# Substitutions in a nanobody designed against a glutaredoxin domain-containing protein

The target was a glutaredoxin domain-containing protein from Pseudomonadota.

Target sequence: MNAPGAPVSATPLRSLLGLVTAVVVGSAAVQGFQWWSRERLGAQVAAVARPGDIHMIASVTCIYCAAARAWFDENRVPFTECLIERDATCAAKYNALMAPGTPVMLVRGQRLLGFNAQAIADALERRPPLQPQPTT

Starting nanobody, numbered sequentially along the chain: QVQLVESGGGLVQPGGRLRLSCAASGFTTDDIIMQWYRQSPGTERELVAAILLEYDVTDYGDSVKGRFTISRDNAKTTVYLEMNSLKPEDTATYYCSAYADLKDYWGRGTQVTVSS

Predicted complex (target, then binder):
């Protein structure tokens, strides 16, 4: 005669649903905070950057250059760009700076390697605009 | 007509300092790469320092980093090389160079001698 087996522990669907819900809500909160922080950074940079402040030395096949370009356009940040494969003066700038790769950001006399929006924001705060804005 | 005229070279003791000047004229653009090169007899020219005049961005060769400073005047017509903590191995002819309008331009050079 078979003794009653221990009950197979039913997967506690309510406990799993509660765990899944907590992970989803926590992830959404983190993603919401990250989106809000990035929105503020874009607005901050757009508010302080002047034409002539930001120049990107770029390459045709550079993924990070494409990401930087998209970010500048999305946030309406004024910038200029040259491509080392298509512009001999651009290639000469790149070589004169002895840069290890693209993009190279020139921000108010500061050289930044790669694309980092926070680094650009910090560089803009460290120095005044290259082209002063007349107020009167 | 483009001209580059170097000045400020001379004889200096080890640990001394000098300031080289390069007066630039005849350029019609602000998109100019100014460079200092040096050459000792029997060696190849060595890039010492560069400045991108339009952007005010600078760079240096490893052998001079921290000792030499490239700068320019407010009119961007003169570029300086401020040389500190000079060593005998810094003895060379120093050349001012410019790249603009797809052309390289060179000055005649100025001699720097570091000797006790």
């Amino acid at each position: 005669m078979n003794a009653p087996g221990a009950p197979v522990s039913a997967t506690p669907l309510r406990s799993l649903l509660g765990l899944v819900t907590a992970v989803v809500v926590g992830s959404a909160a983190v993603q919401g905070f990250q989106w809000w922080s990035r929105e503020r950074l874009g607005a901050q940079v757009a508010a302080v950057a002047r034409p002539g402040d930001i120049h990107m030395i770029a390459s045709v096949t550079c993924i990070y250059c494409a990401a930087a370009r998209a970010w500048f356009d999305e946030n309406r940040v004024p910038f200029t760009e040259c491509l080392i494969e298509r512009d001999a003066t651009c290639a000469a700038k790149y070589n004169a700076l002895m840069a290890p790769g693209t993009p190279v950001m020139l921000v108010r006399g500061q050289r930044l390697l790669g694309f980092n929006a926070q680094a650009i924001a910090d560089a803009l705060e460290r120095r005044p605009p290259l082209q002063p804005q007349p107020t009167t | 007509q483009v001209q580059l005229v170097e000045s400020g070279g001379g004889l200096v003791q080890p640990g001394g300092r000098l300031r080289l000047s390069c007066a630039a004229s005849g350029f019609t653009t602000d998109d100019i790469i100014m460079q200092w090169y040096r050459q000792s007899p029997g060696t190849e020219r060595e890039l010492v320092a560069a400045i991108l005049l339009e952007y005010d961005v600078t760079d240096y060769g490893d052998s001079v980093k921290g000792r030499f400073t490239i700068s320019r005047d407010n009119a961007k017509t003169t570029v300086y090389l401020e040389m500190n903590s000079l060593k005998p191995e810094d003895t060379a002819t120093y050349y001012c160079s410019a790249y603009a309008d797809l052309k390289d331009y060179w000055g005649r050079g100025t001699q720097v001698t570091v000797s006790s």

All structures and binding outcomes described here were computed by a predictive model, not measured.

## 1. p.Leu52Ser and p.Leu102Tyr

Combining p.Leu52Ser in CDR2 with p.Leu102Tyr in CDR3 gave a large predicted loss against the starting design. Binder Leu52 had rested against target Lys93 and Leu97, whereas Leu102 had only grazed target Ala88 and Thr89. The mutant could not be placed reliably. A small, polar serine probably covered the leucine's greasy site poorly, although the two effects were not separated.

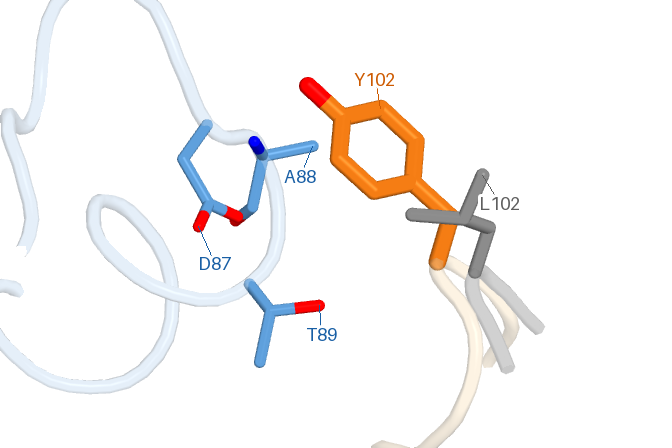
Substitution p.Leu102Tyr overlaid on the earlier pose, with the old side chain gray, the new one orange, and target Asp87, Ala88 and Thr89 blue. The close-ups each come from a single predicted structure, whose polar contacts are dashed; a bond that most other predictions lack is treated as absent in the text.

## 2. p.Val57Glu

With p.Val57Glu in CDR2, the nanobody was far less likely to bind, by the model. The valine had lain against target Leu97, Leu106 and Gly109, and no dependable pose emerged without it. Burying a carboxylate among nonpolar groups strips it of water without supplying a partner, which may explain the loss.

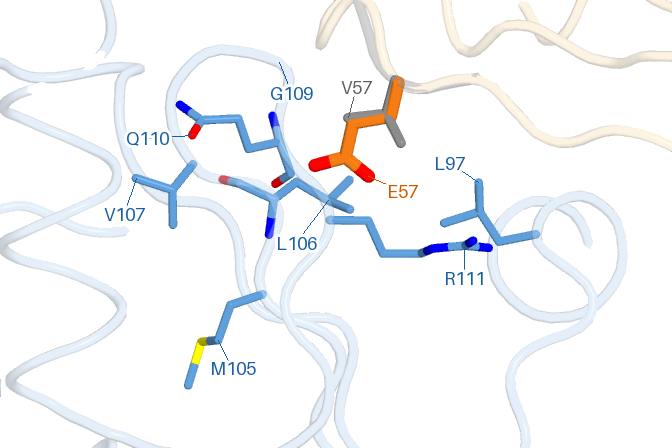
Substitution p.Val57Glu overlaid on the earlier pose, near target Leu97, Leu106, Gly109 and Arg111.

## 3. p.Leu52Val

The single substitution p.Leu52Val was predicted to be very harmful, and the complex became uncertain. Valine kept the hydrophobic character of leucine but was shorter and branched closer to the backbone. Reaching target Lys93 and Leu97 therefore seemed to require suitable length or shape as well as a nonpolar side chain.

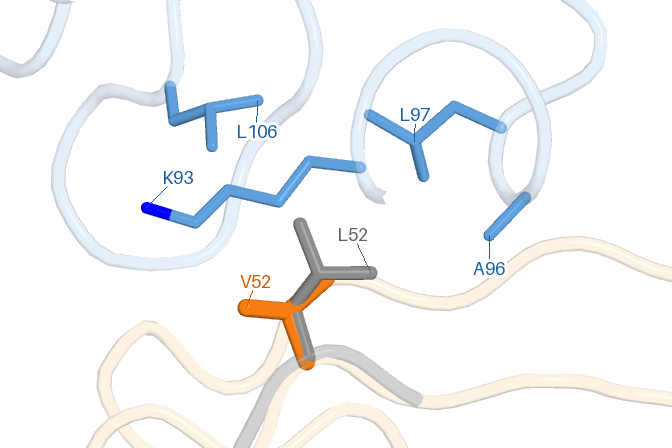
Substitution p.Leu52Val overlaid on the earlier pose, beside target Lys93, Ala96 and Leu97.

## 4. p.Leu52Phe and p.Asp56Tyr

The mutant carrying p.Leu52Phe and p.Asp56Tyr came out far behind in the prediction. It had no credible pose, so the starting design remained the current lead. One aromatic ring replaced the leucine facing target Lys93 and Leu97, and another replaced an aspartate that had brushed target Gly109. Two bulky additions might have crowded CDR2, but neither could be blamed individually.

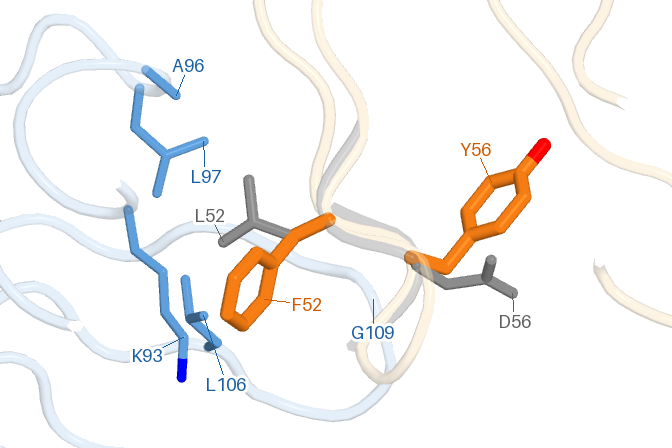
Substitutions p.Leu52Phe and p.Asp56Tyr overlaid on the earlier pose, with target Lys93, Leu97 and Gly109.

## 5. p.Tyr55Asn and p.Tyr99Gly

A large predicted loss followed p.Tyr55Asn and p.Tyr99Gly. In CDR2, binder Tyr55 had contacted target His55, Lys93 and Leu106, hydrogen-bonded to Lys93 and formed a backbone hydrogen bond with Gly109. In CDR3, Tyr99 had covered the helical target residues Thr89 and Ala92. Removing both rings presumably sacrificed too much contact surface, and the model found no convincing arrangement.

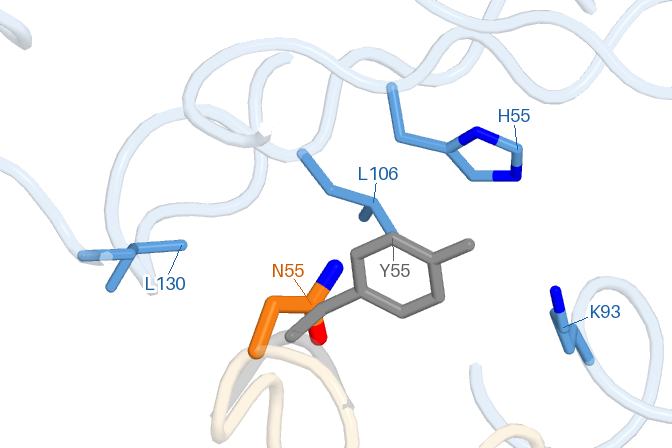
Substitution p.Tyr55Asn overlaid on the earlier pose, among target His55, Lys93, Leu106 and Leu130.

## 6. p.Leu102Glu

Substitution p.Leu102Glu produced a predicted gain and was carried forward in the current lead. The leucine had made only glancing contact with target Ala88 and Thr89, while the glutamate settled against Ala88. At this edge of the interface, a glutamate could plausibly offer its methylene groups to the helix while keeping its charge in water.

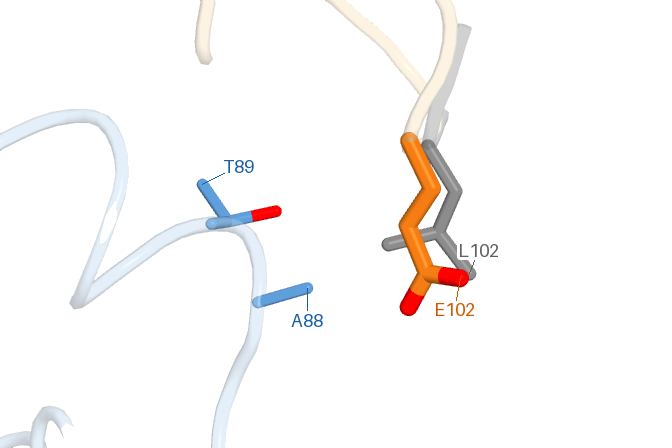
Substitution p.Leu102Glu beside target Ala88 and Thr89.

## 7. p.Asp56Val and p.Asp59Pro

Together, p.Asp56Val and p.Asp59Pro came out ahead in the prediction, and both entered the current lead. Binder Asp59 had touched target Leu97 and formed a salt bridge with Arg111. Proline gave up that bridge but lay against both Leu97 and Met98. Val56, like the aspartate before it, only skimmed target Gly109, and it lost a faint contact with Leu130.

Elsewhere, framework Leu47 reached target Ala96, binder Glu54 formed a salt bridge with target Lys93, and Val57 left target Leu97. Nonpolar coverage around Met98 may have outweighed the lost ion pair, but neither substitution was tested alone.

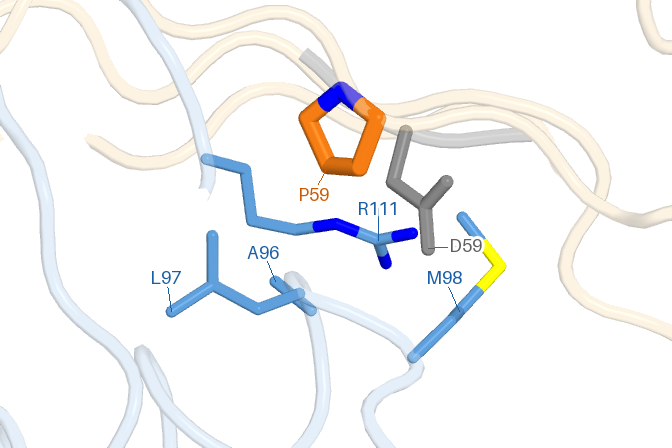
Substitution p.Asp59Pro with target Ala96, Leu97, Met98 and Arg111.

## 8. p.Tyr55Glu

The substitution p.Tyr55Glu was predicted to be roughly harmless, with no clear benefit, and was not retained. The tyrosine had packed against target His55, Lys93 and Leu106 and hydrogen-bonded to the first two. Glutamate lost His55, kept the other two neighbours and formed a salt bridge with Lys93. Binder Glu54 meanwhile lost its own bridge to that lysine, so one ion pair appeared simply to replace another.

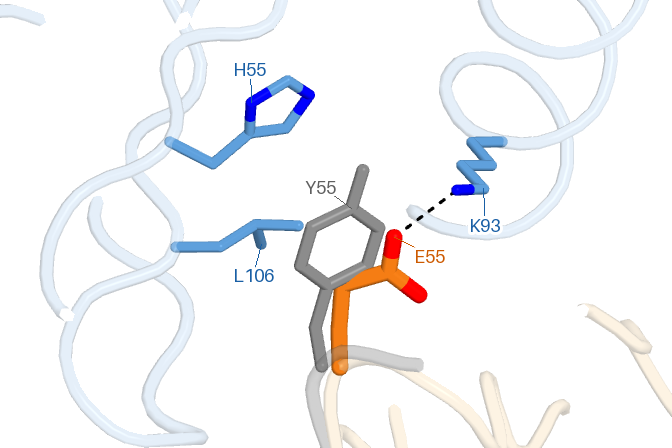
Substitution p.Tyr55Glu near target His55, Lys93 and Leu106.

## 9. p.Leu52Phe and p.Asp101Gly

The mutant with p.Leu52Phe and p.Asp101Gly was more likely to bind, by the model, and became the current lead. Binder residue 52 shifted from target Lys93 and Leu97 to Ala96 and Leu97, a nonpolar patch suited to a flat ring. Residue 101 in CDR3 had no lasting target contact before or after.

Contacts changed further along CDR2. Binder Tyr55 left target His55 and reached Gly109, while Val56 took over from Val57 in packing against Gly109 and gained a backbone hydrogen bond to it. Phenylalanine had also been present in the much poorer mutant 4, so its value may have depended on the surrounding sequence, and an indirect contribution from Gly101 could not be excluded.

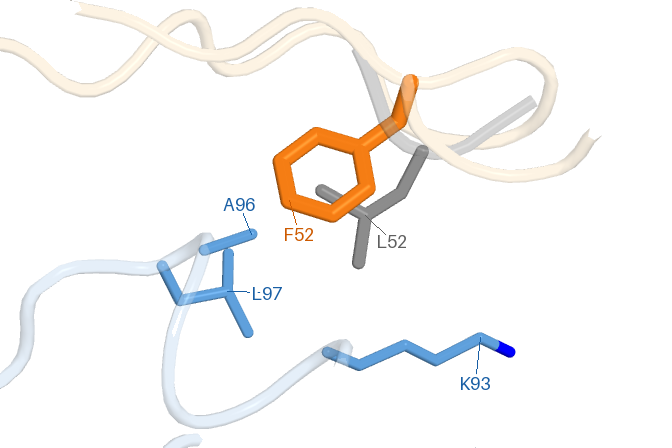
Substitution p.Leu52Phe beside target Lys93, Ala96 and Leu97.

## 10. p.Ile32Val and p.Tyr55Glu

Pairing p.Ile32Val with p.Tyr55Glu was predicted to be severely harmful. Binder Ile32 in CDR1 had made no persistent target contact, whereas Tyr55 had hydrogen-bonded to target Lys93 and rested on Lys93, Leu106 and Gly109. The mutant's position was unresolved. Loss of the tyrosine was the more direct explanation, although this pair alone could not establish it.

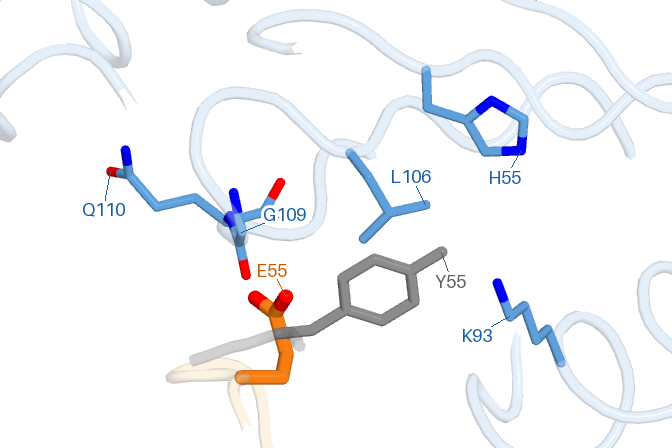
Substitution p.Tyr55Glu overlaid on the earlier pose, with target Lys93, Leu106, Gly109 and Gln110.

## 11. p.Tyr55Glu

On its own, p.Tyr55Glu left the design far behind the current lead in the prediction, with no trustworthy pose. It was thus sufficient for a loss like that of mutant 10, despite being neutral in mutant 8. Once Phe52 and Gly101 were present, the interface may have relied more on a ring spanning target Lys93, Leu106 and Gly109.

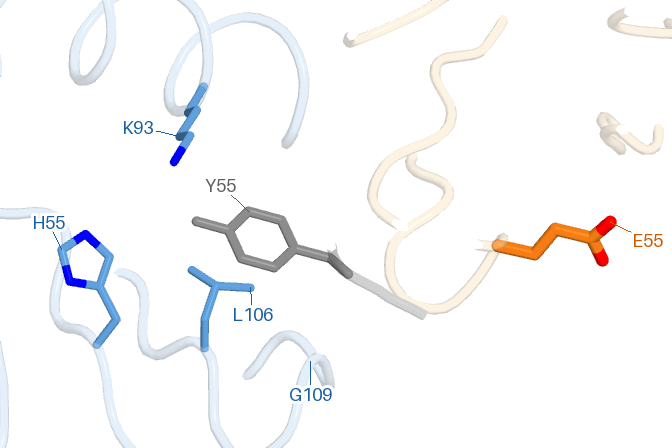
Substitution p.Tyr55Glu overlaid on the earlier pose, near target His55, Lys93, Leu106 and Gly109.

## 12. p.Tyr99Thr

The p.Tyr99Thr mutant was markedly inferior by the score. Binder Tyr99 had covered target Thr89 and Ala92 and hydrogen-bonded to Thr89, but threonine retained only a marginal contact with Ala92. Although it also carried a hydroxyl, it was apparently too short to do the same work. Binder Glu102 regained its packing against target Ala88, which did not compensate.

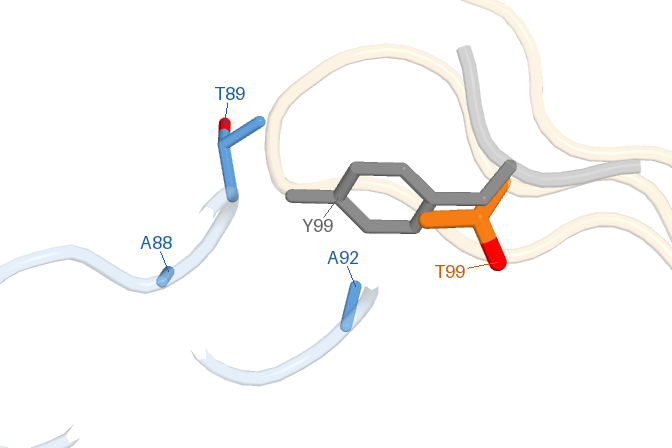
Substitution p.Tyr99Thr facing target Ala88, Thr89 and Ala92.

## 13. p.Leu53Phe and p.Tyr99Thr

Introducing p.Leu53Phe alongside p.Tyr99Thr led to a large predicted loss. Binder Leu53 in CDR2 had not steadily engaged the target, and enlarging it did not offset removal of the tyrosine from target Thr89 and Ala92. No reliable complex was obtained. Since threonine alone had been so costly, little could be inferred about Phe53.

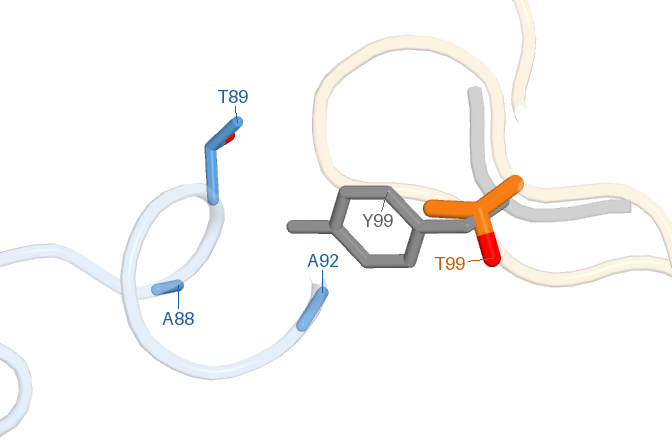
Substitution p.Tyr99Thr overlaid on the earlier pose, beside target Ala88, Thr89 and Ala92.

## 14. p.Val56Ile and p.Pro59Phe

With p.Val56Ile and p.Pro59Phe, binding was much less likely, by the model, and the pose was in doubt. Binder Val56 had lain against target Gly109, Gln110 and Arg127, with a backbone hydrogen bond to Gly109, and Pro59 had covered target Leu97 and Met98. Both replacements were nonpolar but larger. Crowding at either site, or loss of proline's backbone constraint, could have been responsible.

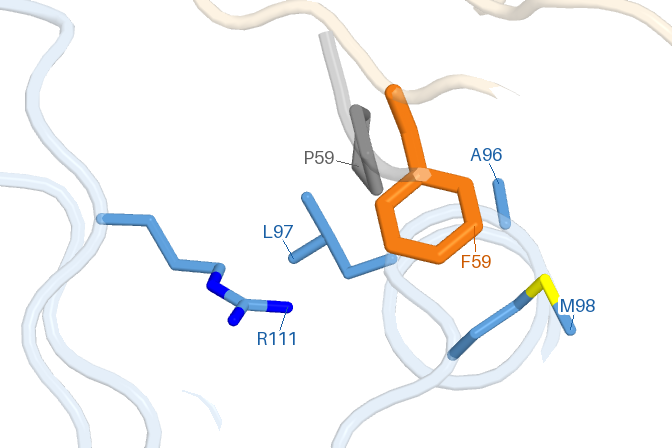
Substitution p.Pro59Phe overlaid on the earlier pose, with target Ala96, Leu97, Met98 and Arg111.

## 15. p.Phe52Arg

A steep predicted loss resulted from p.Phe52Arg. The phenylalanine had covered target Ala96 and Leu97, and the arginine mutant could not be positioned with any assurance. A positive charge was probably ill suited to this nonpolar patch, particularly with target Lys93 nearby.

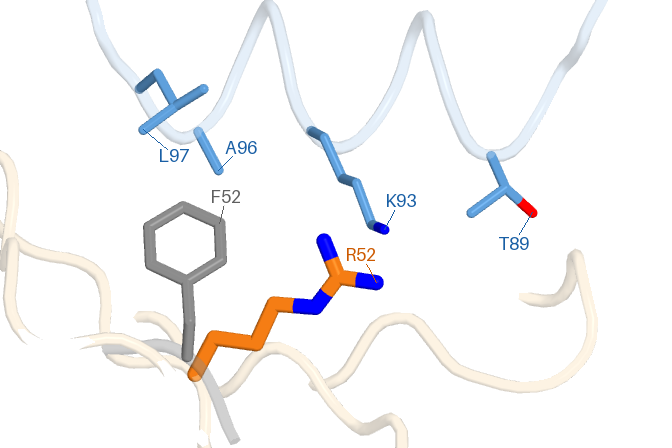
Substitution p.Phe52Arg overlaid on the earlier pose, near target Lys93, Ala96 and Leu97.

## 16. p.Tyr55Arg and p.Glu102Asp

The combination of p.Tyr55Arg and p.Glu102Asp came out far behind in the prediction and lacked a dependable pose. Arginine replaced the ring that had lain on target Lys93, Leu106 and Gly109, and it might have been repelled by the lysine. Aspartate shortened a side chain that had only grazed target Thr89. The first change seemed the likelier cause, though it was not isolated.

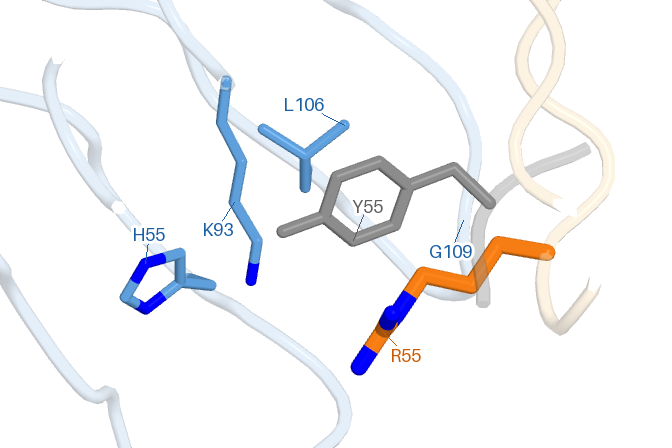
Substitution p.Tyr55Arg overlaid on the earlier pose, among target His55, Lys93, Leu106 and Gly109.

## The resulting design

Mutant 9 was the best design overall, carrying p.Leu52Phe, p.Asp56Val, p.Asp59Pro, p.Asp101Gly and p.Leu102Glu. It came out far ahead of the starting nanobody in the prediction, although its modelled interface was only moderately certain.

Final sequence: QVQLVESGGGLVQPGGRLRLSCAASGFTTDDIIMQWYRQSPGTERELVAAIFLEYVVTPYGDSVKGRFTISRDNAKTTVYLEMNSLKPEDTATYYCSAYAGEKDYWGRGTQVTVSS

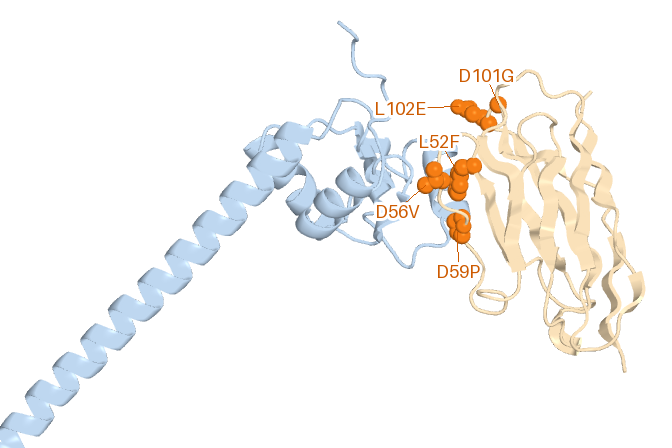
The whole final complex, with the target pale blue, the binder pale orange and the side chains that differed from the start as orange spheres.

## What the predictions favored

The predictions favored nonpolar coverage of the target helix bearing Ala92, Ala96 and Leu97, and of the adjoining Met98. Binder Ile33, Leu47 and Ala50 contributed without being varied. Position 52 did best with leucine or, in the later background, phenylalanine. Tyr99 supplied both a ring and a hydrogen bond at target Thr89, and glutamate was preferred to leucine at peripheral position 102.

CDR2 carried most of the remaining interface. Binder Glu54 paired with target Lys93, and Tyr55 linked that lysine to Leu106 and Gly109. Val56 and Val57 both formed backbone hydrogen bonds with target Gly109, Val57 also rested on Arg111, and compact Pro59 covered Leu97 and Met98.

The predictions argued against short or positive side chains at binder position 52, a carboxylate at 57, shortening Tyr99, and enlarging positions 56 and 59 together. They also favored keeping Tyr55, whose replacement by glutamate was tolerated in an earlier background but was very costly in the best design.